Designing a minibinder against a Fis family transcriptional regulator

The binder covers a mostly helical surface on a Fis family transcriptional regulator from Cyanophyceae, where charged and polar side chains mix with hydrophobic ones.

Target sequence: MEPVTLTASAIAVLIATKAFEKTGEKLTESVWNSVEKFLAHLQRKDPKTAEAIAVVAKQPELAQQQPTAYGQQALIEKVENLIQNDRELRKLTEAIQTAVQAQPGAVVNMTKLAEKIGVVNQGTIIGQTNNFSL

The starting binder has 67 residues and meets this surface with two helices and their connecting loop: SSKKEKARQILSQALNALINFIEVIEEAAKEGDSEEEIQSLMNYAFGYLKEAIEEAIELLKEEEEEQ

Every structure and binding outcome here is computed, with nothing measured in the lab. Each round alters the parent, meaning the best design so far. Target residues are labelled as such, and all others belong to the binder.

Problem 1. What is the predicted net effect on binding of Q13R+F21H+E31D+Y48R?

Solution. A predicted net gain. On helix 1, R13 keeps Q13's packing against target W32 and trades contact with target E36 for a salt bridge to target E29. On helix 2, R48 forms a salt bridge with target E36, which Y48 only grazes. H21 retains target A40 but loses target Q43, D31 preserves the bridge to target R44, and the K6 bridge to target E21 disappears. Matching the target's acids with arginines plausibly helps, though no substitution is tested alone. This variant becomes the parent.

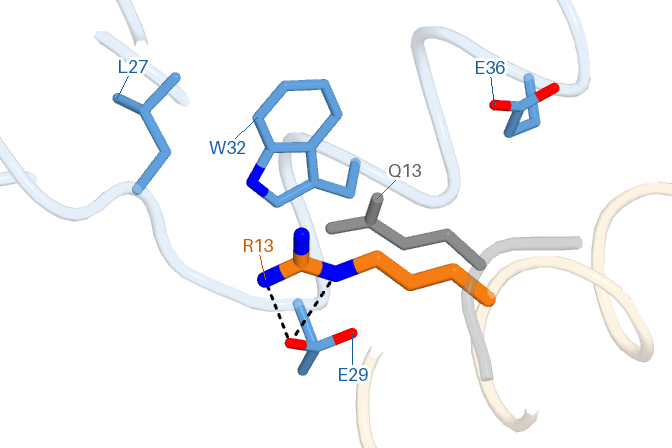
Q13R beside target E29, W32 and E36, with the old side chain gray, the new one orange and target residues blue. Each close-up shows one of several predicted models, with close polar atoms joined by dashes; the text follows the consensus of the predictions, so the two can differ.

Problem 2. Does R13Y+A17I+Y44W+E55Q cost any predicted binding?

Solution. Yes, predicted binding falls. Y13 still lies against target W32 but cannot form the salt bridge to target E29. W44 adds packing with target A54 while losing tyrosine's hydrogen bond to the backbone of target A50. I17 and Q55 keep similar contacts. The lost bridge or the added bulk may be responsible. The parent stays.

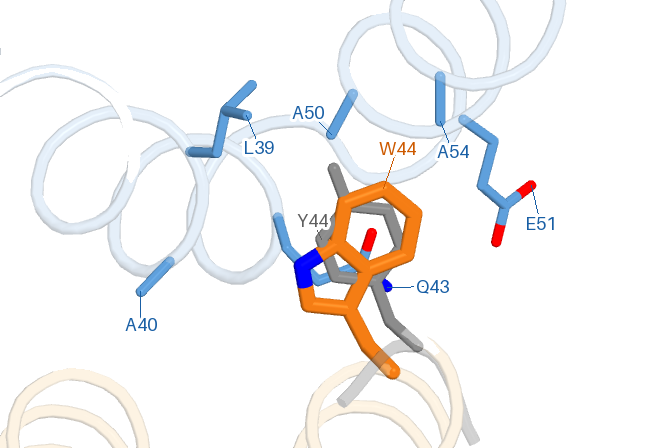
Y44W among target L39, Q43, A50, E51 and A54.

Problem 3. Is Y44M+E51R predicted to be affinity-enhancing, affinity-reducing or affinity-neutral?

Solution. Affinity-reducing, as modelled. Y44 rests on target Q43, A50 and E51, whereas flexible M44 holds only target Q43. Reversing the charge at binder position 51 removes its salt bridge and packing with target K58. Either loss could loosen helix 2, and neither substitution is kept.

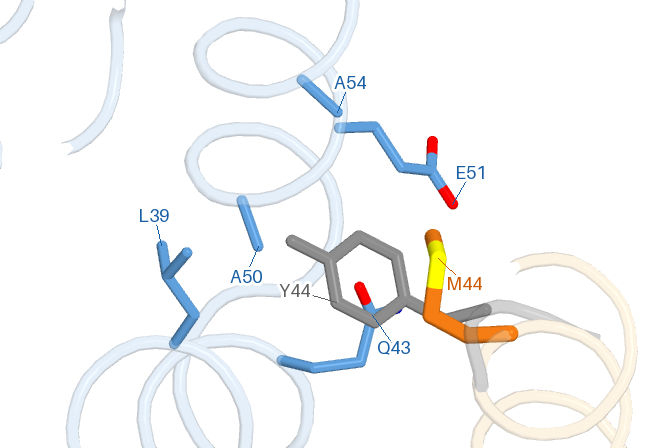
Y44M with target Q43, A50 and E51.

Problem 4. What is the expected binding outcome of E27Q?

Solution. Probably unchanged binding. E27 on helix 1 sits near the like charge of target E88, while neutral Q27 just brushes target R44. The apparent repulsion seems to cost little, and the parent is retained.

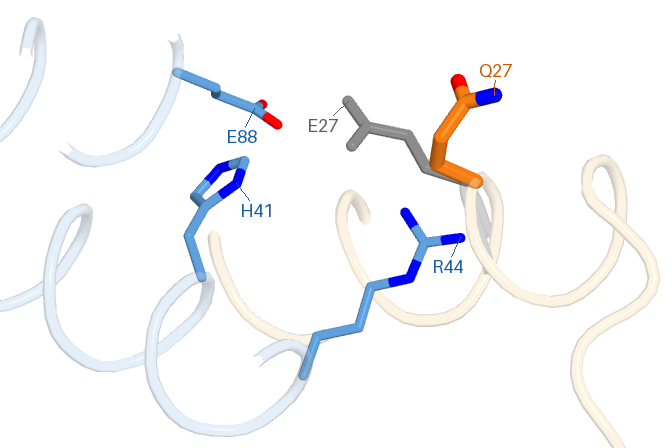
E27Q near target H41, R44 and E88.

Problem 5. Is R13G+E27D+A28F+D33P predicted to bind less well than the parent?

Solution. Yes, far less well in the prediction. The variant cannot be placed reliably, so its contacts are unknown. In the parent, R13 bridges to target E29, while A28 and loop residue D33 engage target R44. Glycine and proline remove two of those charges, and phenylalanine may crowd the space alanine fits. The parent stands.

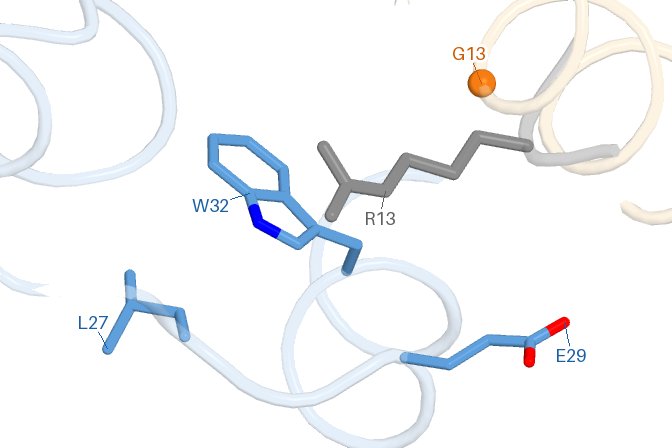
R13G with target L27, E29 and W32.

Problem 6. What net effect on binding is computed for E35P+E37Q+S40K+M42K?

Solution. A computed net loss. Of these helix 2 positions, only S40 has a steady contact in the parent, a hydrogen bond to target Q43 that K40 loses. Q37 merely skims target R44, and Y44 no longer packs against target A50 and E51. The lost hydrogen bond may matter, as may indirect effects of P35 and K42. The variant is dropped.

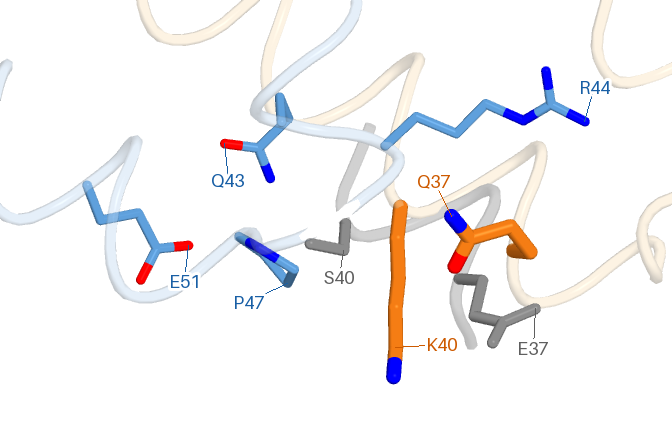
S40K+E37Q near target Q43, R44, P47 and E51.

Problem 7. Does A28K+D33E carry a predicted cost in binding?

Solution. Yes, a large predicted cost. No dependable bound arrangement emerges. Both original residues contact target R44, so lysine may bring bulk and positive charge against that arginine, while the longer glutamate may misplace the loop's salt bridge. The parent is kept.

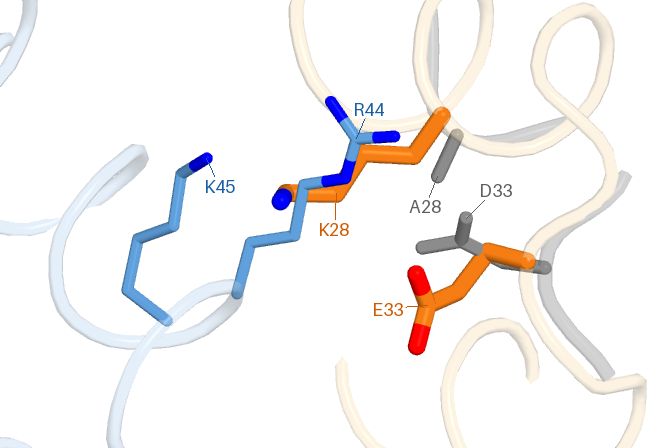
A28K+D33E laid onto the parent's pose, beside target R44 and K45.

Problem 8. Does V24I+L41R enhance, reduce or preserve predicted affinity?

Solution. It greatly reduces predicted affinity. In the parent, V24 on helix 1 nestles against target A40, H41 and R44, and L41 on helix 2 against target Q43 and R44. The variant's placement is uncertain, but isoleucine may overfill a snug site, and arginine may repel target R44. Neither is carried forward.

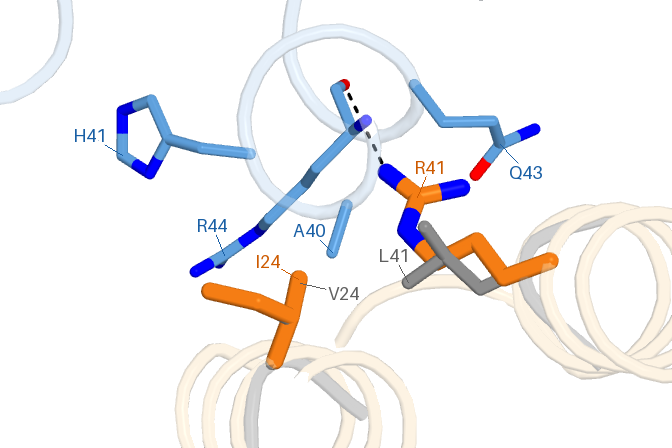
V24I+L41R with target A40, H41, Q43 and R44.

Problem 9. What binding outcome is expected from N16K?

Solution. Binding is expected to stay about the same. N16 on helix 1 hydrogen-bonds to target N33, whereas K16 makes only glancing contact with target E29 and N33. That hydrogen bond appears dispensable. The parent remains.

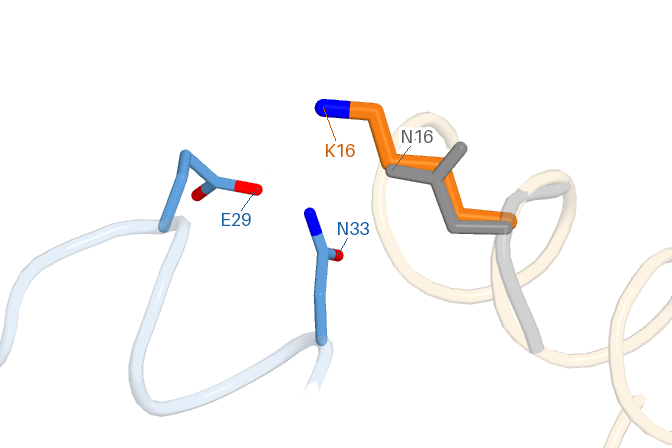
N16K beside target E29 and N33.

Problem 10. Does R13I+D33L+L41Y+R48E bind less well than the parent, as modelled?

Solution. Yes, modelled binding is much weaker. There is no trustworthy complex to inspect, but the substitutions remove the charges that pair with target E29, R44 and E36. E48 may also repel target E36, and Y41 may be too large for leucine's place. These effects cannot be separated, and all four substitutions are discarded.

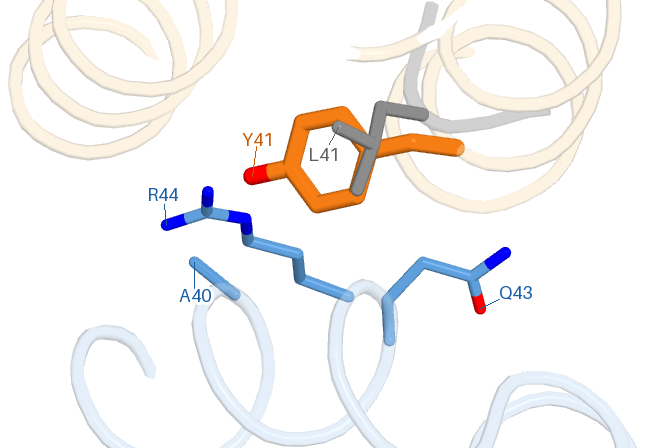
L41Y laid onto the parent's pose, with target A40, Q43 and R44.

Problem 11. What is the net effect of A28G+Y44R on predicted binding?

Solution. A net loss is predicted. Without alanine's methyl group, G28 scarcely reaches target R44. Arginine at binder position 44 keeps target Q43 but loses target A50 and E51, and S40 loses its hydrogen bond to target Q43. Reduced packing on both helices is a likely explanation. The parent stays.

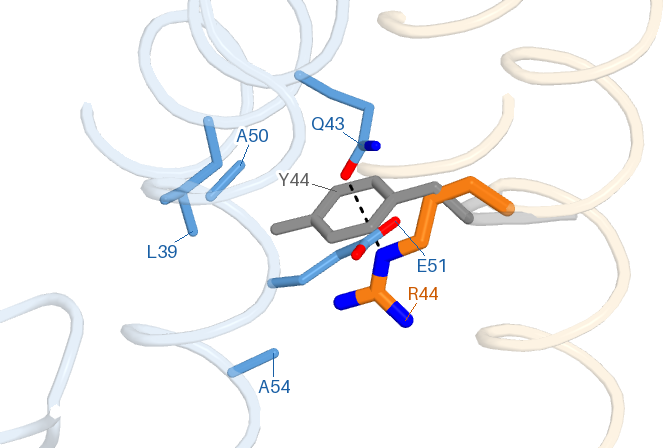
Y44R among target Q43, A50 and E51.

Problem 12. Does I10V+Y44F cost anything in predicted binding?

Solution. No, it gains predicted binding. Neither I10 nor V10 makes a lasting target contact. F44 gives up the hydrogen bond to the backbone of target A50, keeps tyrosine's packing partners, and adds target L39 and A54. A ring without the hydroxyl probably suits this partly hydrophobic patch, although V10 could contribute indirectly. This variant becomes the parent.

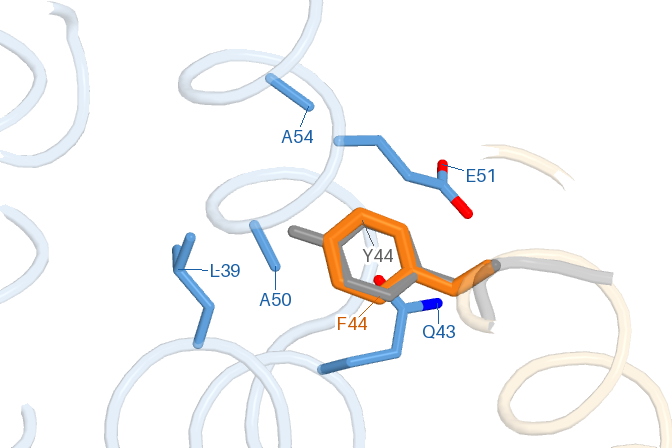
Y44F among target L39, Q43, A50, E51 and A54.

Problem 13. Is A52F computed to be affinity-enhancing, affinity-reducing or affinity-neutral?

Solution. Affinity-enhancing, by computation. A52 on helix 2 has no steady target contact, but the larger F52 reaches target E36. H21 also gains packing and a hydrogen bond with that glutamate. This single substitution accounts for the gain, probably by filling unused space at the interface, and it joins the parent.

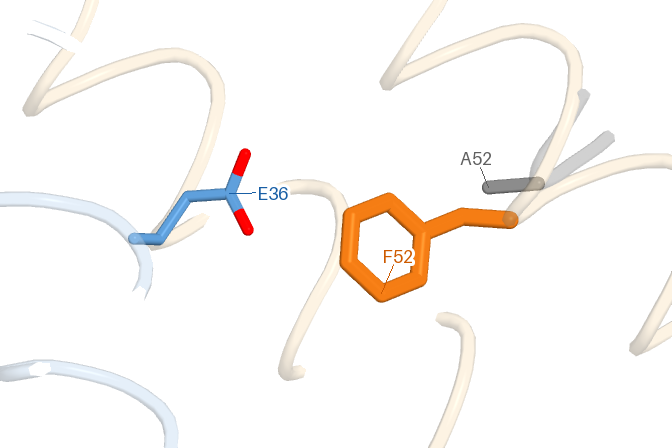
A52F beside target E36.

Problem 14. What is the expected binding outcome of R13Y+N20S?

Solution. Probably unchanged binding. Y13 loses the bridge to target E29 but hydrogen-bonds to target E36 and the backbone of target W32, packing against both residues. Further along helix 1, S20 keeps contact with target K37 but loses asparagine's hydrogen bonds to target N33. Gains and losses may cancel, and the parent is retained.

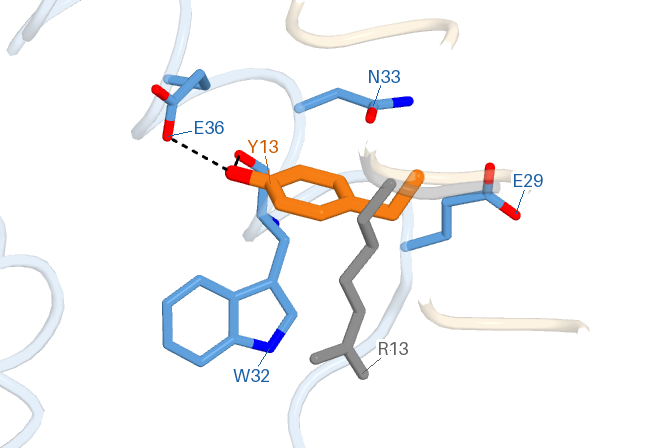
R13Y with target E29, W32, N33 and E36.

Problem 15. Is E27I+E51D predicted to bind less well than the parent?

Solution. No, it is predicted to bind about as well. The shorter D51 preserves the salt bridge and packing with target K58. I27 removes the like charge near target E88 and only grazes target H41 and R44, again suggesting a tolerant position. The parent stands.

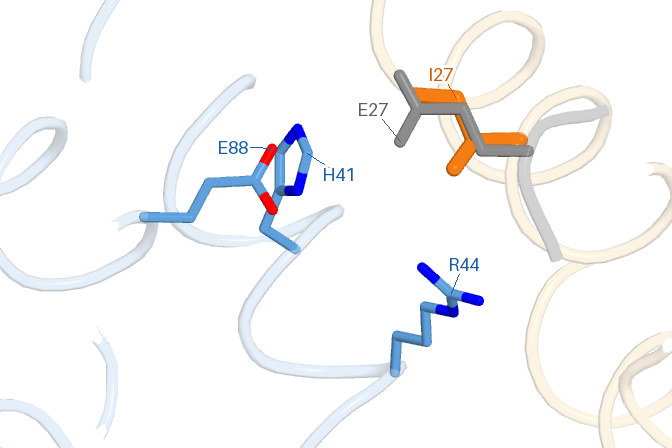
E27I near target H41, R44 and E88.

Problem 16. What net effect on binding is predicted for N20L+L41I?

Solution. A predicted net loss. L20 lies against target E36 and K37, but its side chain cannot hydrogen-bond to target N33. I41 keeps target R44 but loses target Q43, and the R13 bridge to target E29 also goes. Round 14 tolerates similar polar losses alongside new contacts, so missing compensation or isoleucine's different branching may explain the decline. The parent is kept.

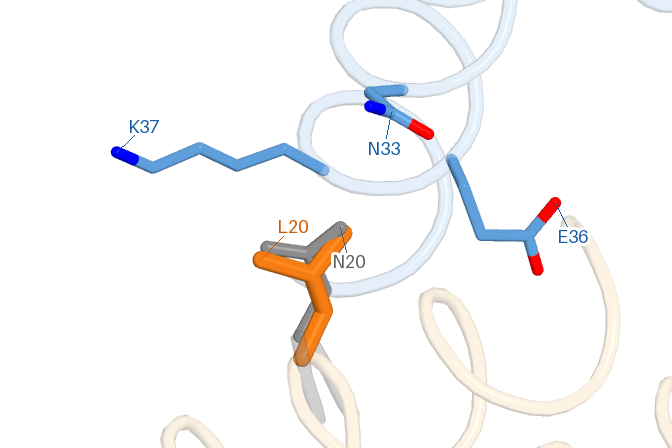
N20L beside target N33, E36 and K37.

The best design comes from round 13. It carries I10V+Q13R+F21H+E31D+Y44F+Y48R+A52F and is predicted to bind far better than the start.

Final sequence: SSKKEKARQVLSRALNALINHIEVIEEAAKDGDSEEEIQSLMNFAFGRLKEFIEEAIELLKEEEEEQ

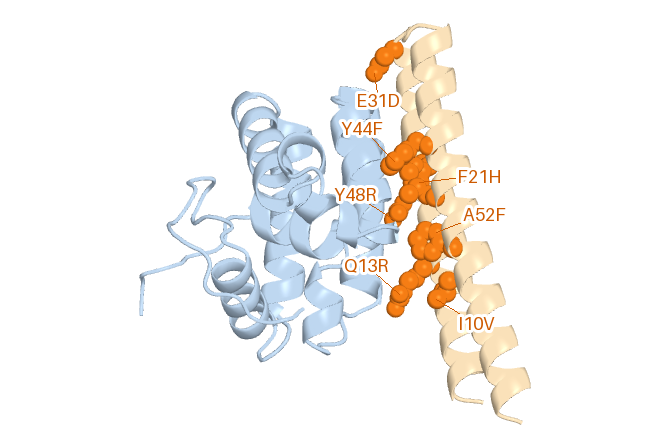
The final complex, with the target pale blue, the binder pale orange and side chains that differ from the start as orange spheres.

The predictions favor close packing surrounded by complementary charges. Phenylalanine suits position 44, against target L39, A50 and A54, and position 52, against target E36. The favored design pairs R13 and R48 with target E29 and E36, D31 and D33 with target R44, and an acid at position 51 with target K58. N20, H21 and S40 supply hydrogen bonds. Positions 16 and 27 tolerate the changes tried, and tyrosine can serve at 13 in at least one combination.

Around target R44, the predictions favor keeping V24, small A28, acidic D33 and hydrophobic L41. Every large predicted loss alters two of these, though none is tested alone. The results argue against adding bulk or positive charge there, reversing salt-bridging charges, or replacing the ring at position 44 with a flexible chain.